A binder to this site on a bulb-type lectin domain-containing protein from Pseudomonas aeruginosa has to satisfy mixed chemistry. The target's strands and loops place exposed backbone and hydroxyl groups beside nonpolar patches and positively charged arginines. Covering such a surface displaces water, so buried polar groups need new partners.

Target sequence: MIPPGTVMPRGTVYVNGNYSFRFQTDGNLVVYDGSTPIYNAELDGKGGVKAQMQYDGNFVVYDVNDNAIWHTHTDGNQNAYMAFQPDGHLLIVKQDVIWARFGHQSTYWAPAKPGSPFFIPLGWLIPDSVSNWL

Starting nanobody (VHH) sequence: QVQLAETGGGLVQPGGARTLSCAASESVSSIDKMGWYRQAPGKPRELVAEITSDGKIAYGDSLKGRFTISRDNAANTVNLQMNNLAPEDTALYYCNAGLKDEDPYYDYWGQGTQVTVSS

Predicted complex (target, then binder):
């Protein structure tokens, strides 16, 4: 799980089973099955210096001047997160709270910040094996 | 197909130094980049250092010049000199090698060697 607010500098690698998801030193985003690339965003040499999972639900690669050079077009999904699955799938996932112990769901559409009483970490609602899914 | 063999891990006192070494199992003329990544529990792997066959070097942002990478292209070996080690440098260190001019690029990992910094 790659929560909102995560910044991936060049050389960041997420591993799940035999699969890896990389923001490479050449600025490219690549998913590997073992040694074999299976997804390539074609960003090598285009000046990307960071990849960021944003609180607005967008995943964006930025250059040195903070220009977006690539993104998932998933903005407008507050507090969505990225999931890198054991089968190599890369997902943007949005959670909805359907029940809360406080008995009131007044902020379903209002974004919750990490640590607020309305923010429920994924691990509380979804077991780790499910939180790496799908 | 490339196999990578890491050596040089182990237990180190804070402030100490260690050299990691990695050799490719075969001389493959298409190997371009070789380098080191590290992974602490619960974190993604992060770049430590990478060097291309033409000598271009990239270091990870957090290393503050304490690490030096060098490479012997004829032997397809890469060495990482680590100085002034601290507990935050405790991680499993992986050798990585990428093939030249492939699109998509093939990429290979070693099994990893543990470096543990403790008082």
């Amino acid at each position: 799980m790659i929560p909102p607010g995560t910044v991936m500098p060049r050389g960041t690698v997420y591993v799940n089973g035999n699969y890896s998801f990389r923001f490479q030193t050449d600025g490219n985003l690549v998913v590997y099955d073992g040694s074999t690339p299976i997804y390539n965003a074609e960003l090598d040499g285009k000046g990307g210096v960071k990849a960021q999972m944003q609180y607005d639900g967008n995943f964006v690669v930025y250059d040195v001047n903070d220009n977006a050079i690539w993104h998932t077009h998933t903005d407008g999904n507050q507090n969505a997160y990225m999931a890198f699955q054991p089968d190599g799938h890369l997902l943007i996932v949005k959670q909805d709270v359907i029940w809360a112990r406080f008995g009131h769901q007044s902020t379903y559409w209002a974004p919750a910040k990490p640590g607020s009483p309305f923010f429920i970490p994924l691990g509380w609602l979804i077991p780790d094996s499910v939180s790496n899914w799908l | 197909q490339v196999q990578l063999a890491e050596t040089g891990g182990g237990l180190v006192q804070p402030g100490g130094a260690r050299t990691l070494s990695c050799a490719a199992s075969e001389s493959v003329s298409s190997i371009d980049k070789m380098g080191w990544y590290r992974q602490a529990p619960g974190k993604p792997r992060e770049l430590v250092a990478e060097i291309t066959s033409d000598g271009k070097i990239a270091y990870g942002d957090s290393l503050k010049g304490r690490f030096t990478i060098s490479r012997d292209n004829a032997a397809n070996t890469v060495n990482l000199q680590m100085n002034n080690l601290a507990p935050e440098d405790t991680a499993l260190y992986y050798c990585n090698a990428g093939l030249k001019d492939e699109d998509p690029y093939y990429d290979y990992w070693g099994q990893g060697t543990q470096v543990t910094v403790s008082s």

Numbering is sequential along each chain, with no antibody scheme. All structures and outcomes here are computed predictions, untested by experiment.

The nanobody starts out using its framework heavily: its Tyr37, Pro44, Arg45, Leu47 and Trp109 cover the target strand from Gly11 to Val15, while its CDR3 loop lies against target Tyr32 and Ser35 to Pro37. Each trial mutates the template, the best design so far, and is compared with it.

## Trial 1

Problem: What does D103E+Y105R do in CDR3?

Solution: The pair is predicted to be strongly damaging. Binder Asp103 only grazes target Asn40, while binder Tyr105 makes a backbone hydrogen bond to target Tyr32. With a longer acid and a cation in their places, no reliable pose emerges, and neither mutation can be singled out.

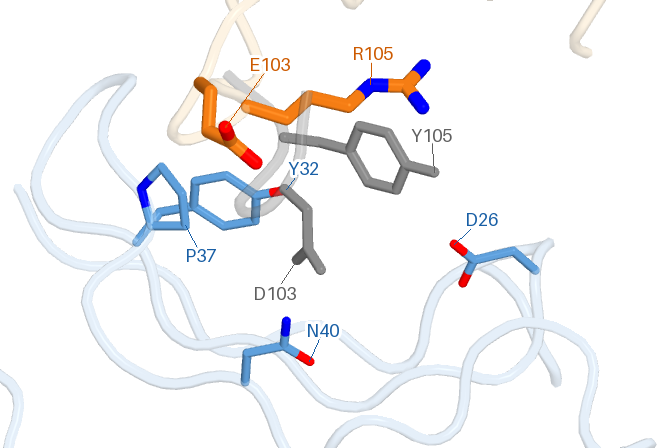
D103E+Y105R near target Tyr32, Pro37 and Asn40, with old side chains gray, new ones orange and target residues blue. Only one of the repeated predictions is pictured each time, with dashes for its possible hydrogen bonds; the text goes by what most predictions agree on, which may be fewer bonds.

## Trial 2

Problem: How does Y105D fare alone?

Solution: It is predicted to be severely deleterious. The hydrogen bond to target Tyr32 disappears, and the aspartate merely brushes that residue and target Pro37. Replacing a large ring with a small acid may change how the loop sits.

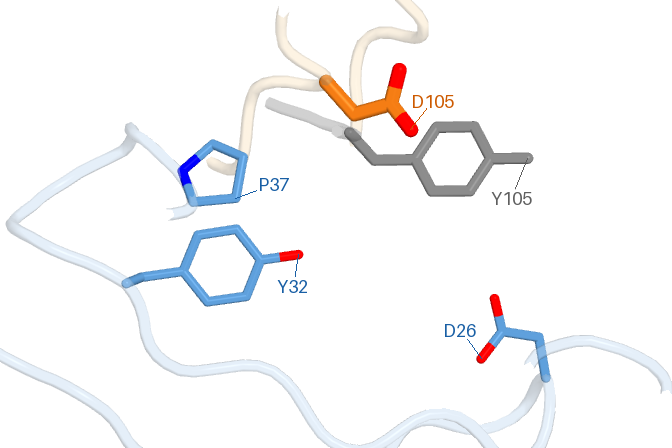
Y105D near target Asp26, Tyr32 and Pro37.

## Trial 3

Problem: What follows from E50I+Y105H, in CDR2 and CDR3?

Solution: The prediction is heavy damage, with no dependable pose. Binder Glu50 packs against and hydrogen-bonds to target Thr25, a bond that isoleucine's side chain cannot make. Histidine also shrinks the ring at binder position 105, so either change could be responsible.

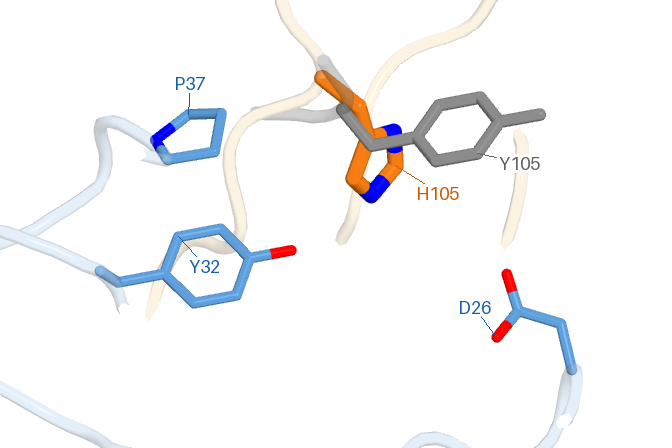
Y105H near target Asp26, Tyr32 and Pro37.

## Trial 4

Problem: What about Y105H+D107K, both in CDR3?

Solution: This combination is predicted to be highly deleterious, and its placement is uncertain. Binder Asp107 forms a salt bridge with target Arg22, rests on target Tyr32 and shares a backbone hydrogen bond with target Ser35. Lysine would turn that charge attraction into repulsion, though the histidine may also contribute.

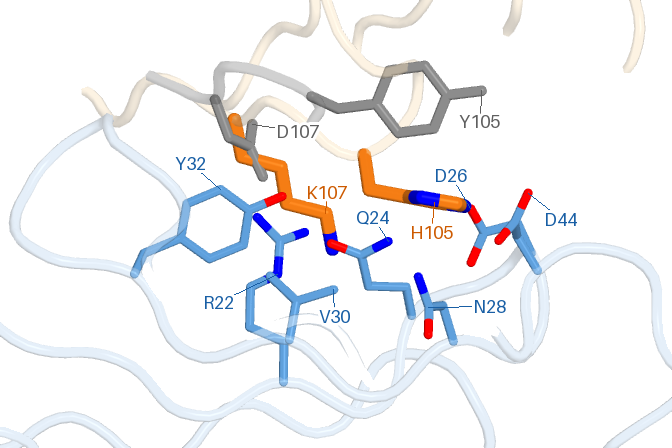
Y105H+D107K near target Arg22, Asp26 and Tyr32.

## Trial 5

Problem: What is the effect of D107Y?

Solution: Alone, it is predicted to be very damaging, leaving no trustworthy pose. Tyrosine is bulky and uncharged, so it cannot replace the salt bridge to target Arg22. The position probably needs aspartate's charge, its compactness or both.

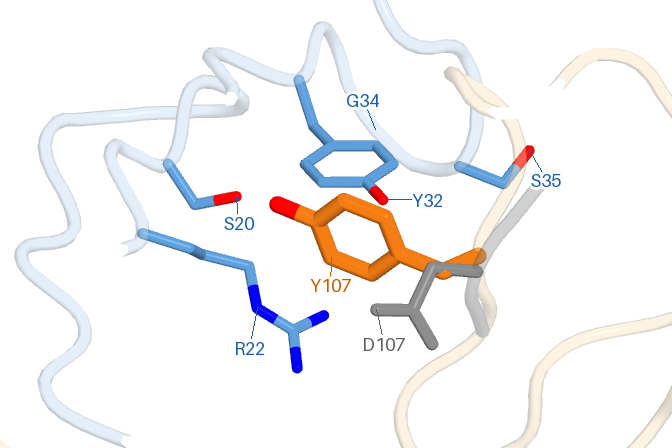
D107Y near target Arg22, Tyr32 and Ser35.

## Trial 6

Problem: How does K33S in CDR1 compare?

Solution: It is predicted to be deleterious. Binder Lys33 lies near the like charge of target Arg22, whereas serine makes no lasting target contact. Removing a repulsion should help, so the contacts do not explain this result.

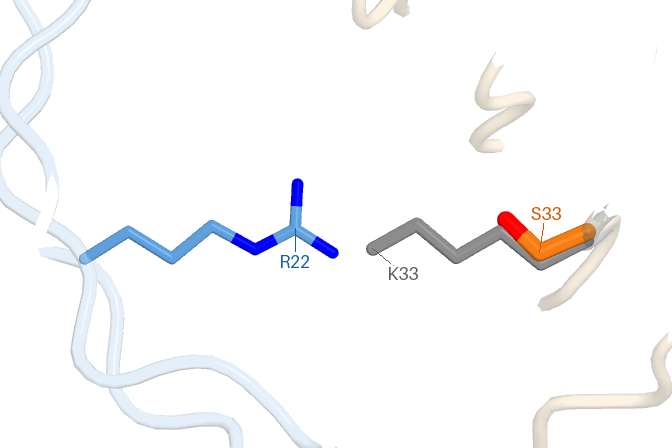
K33S near target Arg22.

## Trial 7

Problem: What does V28I+D32N do in CDR1?

Solution: The pair is predicted to be beneficial and becomes the template. Neither position holds a steady target contact before or after. One mutation adds a methylene group and the other removes a negative charge, so an indirect effect on loop shape or electrostatics is possible, but the credit cannot be divided.

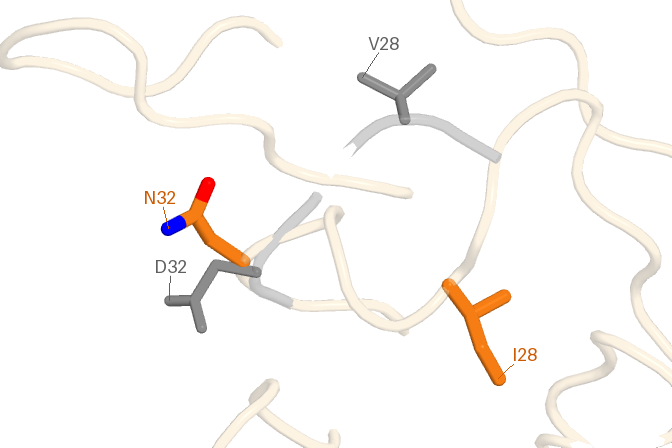
V28I+D32N, with no target residue close enough to draw.

## Trial 8

Problem: How does N96Y+P104T in CDR3 fare?

Solution: It is predicted to be strongly deleterious. In the new template, binder Asn96 hydrogen-bonds to target Arg22, and binder Pro104 nestles against target Val30, Pro37 and Asn40. The variant has no reliable pose. Crowding by tyrosine or the polarity of threonine could each be involved.

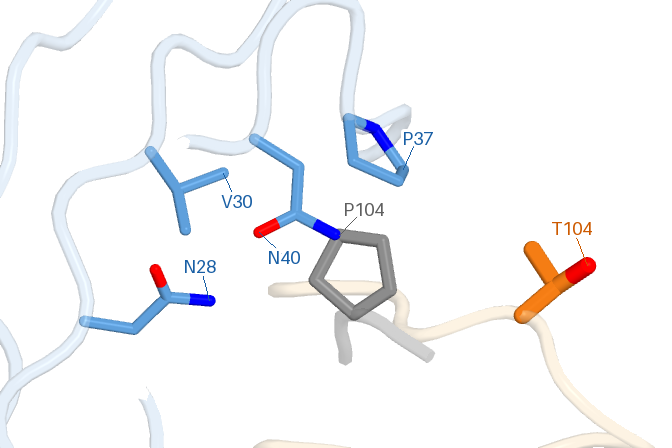
P104T near target Val30, Pro37 and Asn40.

## Trial 9

Problem: What follows from K33A?

Solution: Severe damage is predicted. Like serine, alanine removes the charge near target Arg22 and makes no steady contact. Binder Arg45 also loses its packing against target Val15, suggesting that the long lysine helps position the nanobody indirectly.

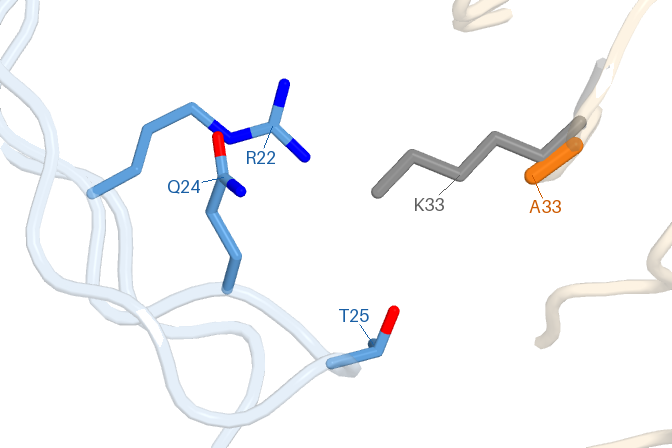
K33A near target Arg22, Gln24 and Thr25.

## Trial 10

Problem: What does Y105K do?

Solution: It is predicted to be highly damaging. The template's hydrogen bond from this position to target Tyr32 gives way to an uncertain pose. Since both aspartate and lysine fare badly alone, losing the tyrosine probably matters more than the sign of the new charge.

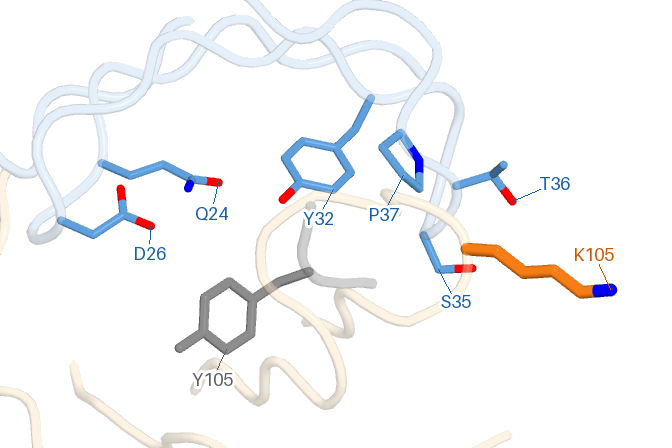
Y105K near target Asp26, Tyr32 and Pro37.

## Trial 11

Problem: What about K33I+P104D, in CDR1 and CDR3?

Solution: Together they are predicted to be very deleterious, with no dependable pose. Isoleucine removes the lysine near target Arg22, and aspartate brings a charge to where proline meets nonpolar target Val30 and Pro37. Either could account for the loss.

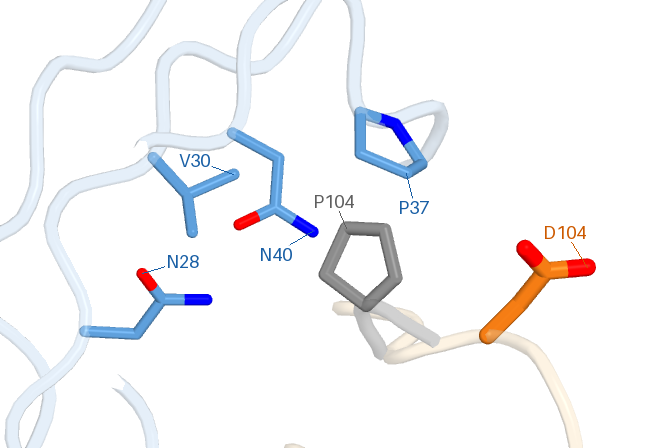
P104D near target Val30, Pro37 and Asn40.

## Trial 12

Problem: How does P104W+Y106L in CDR3 compare?

Solution: The pair is predicted to be neutral, and the template stays. Tryptophan keeps target Pro37 and Asn40 and trades Val30 for Tyr39. Binder Tyr106 lies against target Thr36 and Pro37, but leucine only skims Ser35 and Pro37.

Binder Asn96 loses its hydrogen bond to target Arg22, while two like-charge approaches vanish: binder Lys33 to target Arg22, and binder Asp103 to target Asp44. Gains and losses may cancel.

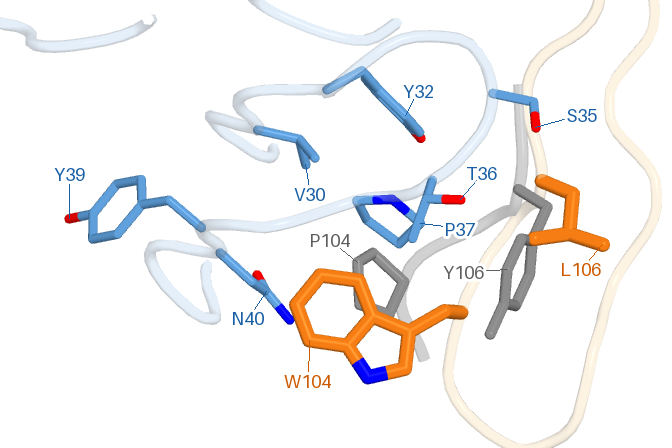
P104W+Y106L near target Thr36, Pro37, Tyr39 and Asn40.

## Trial 13

Problem: What follows from E50L+D107F, in CDR2 and CDR3?

Solution: The result is predicted to be severely damaging, and the pose is unresolved. These nonpolar side chains can supply neither the hydrogen bond to target Thr25 nor the salt bridge to target Arg22. D107Y suggests that the phenylalanine could be enough to cause this, leaving the leucine's effect unknown.

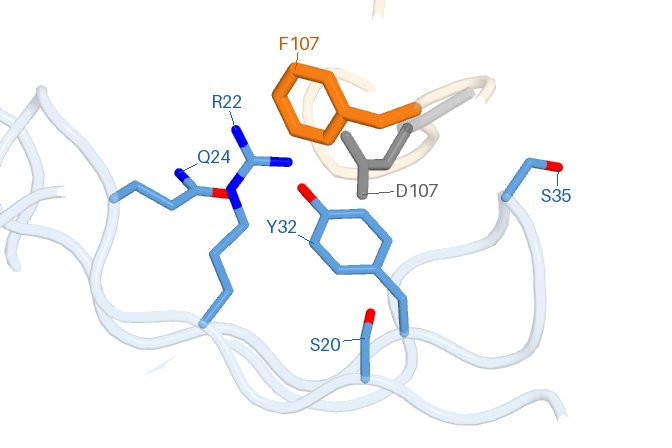
D107F near target Arg22, Tyr32 and Ser35.

## Trial 14

Problem: What is the effect of P104I?

Solution: It is predicted to be advantageous and is carried into the template. Of proline's three target partners, isoleucine keeps only Pro37. Binder Tyr105 loses its hydrogen bond to target Tyr32, and binder Tyr106 no longer packs against target Pro37.

Binder Asp103, however, is no longer close to target Asp44. Releasing proline's backbone constraint may let the loop relax and ease this repulsion, while isoleucine suits the nonpolar ring of target Pro37.

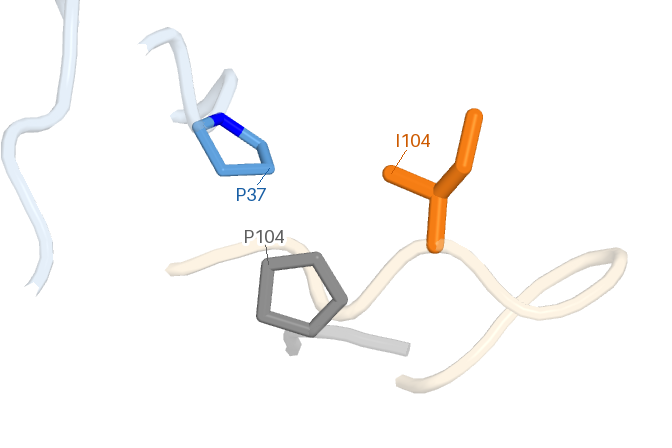
P104I beside target Pro37.

## Trial 15

Problem: How does Y105K fare on this template?

Solution: Again it is predicted to be strongly deleterious, with no reliable pose. Binder Tyr105 now only grazes target Tyr32, Ser35 and Pro37, so its direct contacts hardly explain the loss. Its side chain may instead support the shape of CDR3.

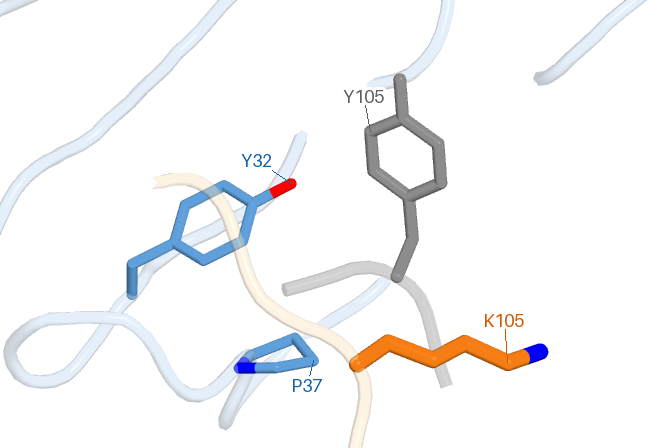
Y105K near target Tyr32 and Pro37.

## Trial 16

Problem: What does I57L do in CDR2?

Solution: It is predicted to be tolerated, without improving on the template, and is not kept. The two side chains are nonpolar isomers, and neither makes a lasting target contact.

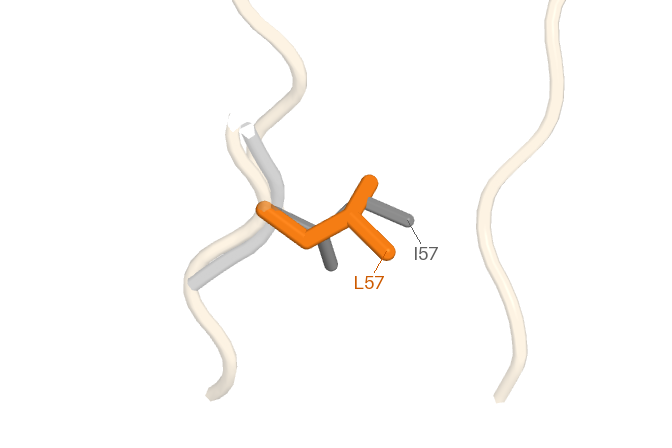
I57L, with no target residue near enough to draw.

## Trial 17

Problem: What about A58Y+Y105K, in CDR2 and CDR3?

Solution: This pair is predicted to be highly damaging. Binder Ala58 has no steady target contact, binder Tyr105 has only light ones, and the variant's placement is uncertain. Y105K alone already does such damage, so all that can be said of A58Y is that it offers no rescue.

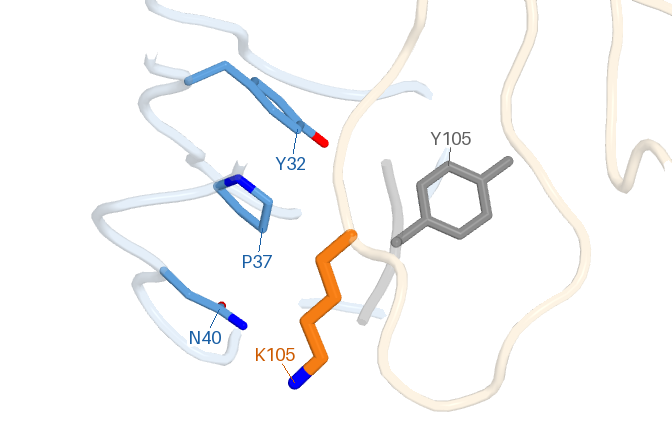
Y105K near target Tyr32, Pro37 and Asn40.

## What the target wants

The best design, from trial 14, carries V28I+D32N+P104I. It is predicted to be far better than the start, with a confidently modelled interface.

Final sequence: QVQLAETGGGLVQPGGARTLSCAASESISSINKMGWYRQAPGKPRELVAEITSDGKIAYGDSLKGRFTISRDNAANTVNLQMNNLAPEDTALYYCNAGLKDEDIYYDYWGQGTQVTVSS

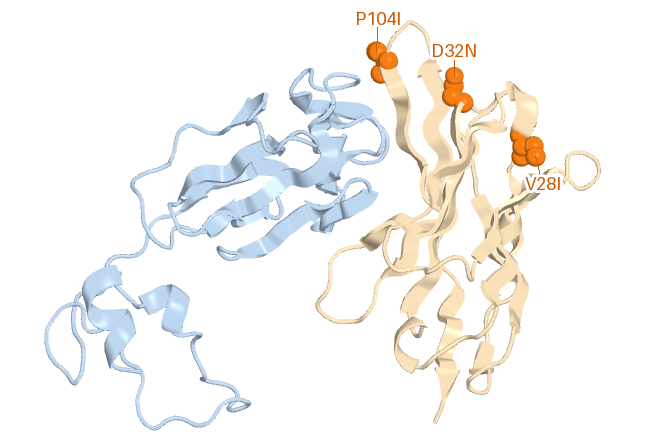
The final complex, with the target pale blue, the binder pale orange and the side chains that differ from the start as orange spheres.

The modelled interface rests on the binder's framework and CDR3. Binder Arg45 and Leu47 make backbone hydrogen bonds with target Val13 and Gly11, respectively, and binder Tyr37, Pro44 and Trp109 add ring packing along that strand. Binder Tyr37 also hydrogen-bonds to target Arg22, while binder Tyr106 and Tyr108 cover target Ser35. These framework residues and Tyr108 are never varied, so their importance is inferred from contacts.

The predictions favor a compact acid at binder position 107 facing target Arg22, and nonpolar isoleucine at 104 against target Pro37. They favor keeping binder Tyr105 and Lys33 despite their scant direct contacts, along with the Ile28 and Asn32 pair. Binder Glu50 supplies a hydrogen bond to target Thr25, although it is never tested alone. They disfavor aromatic or positive side chains at binder position 107, charged ones at 105 and small ones at 33.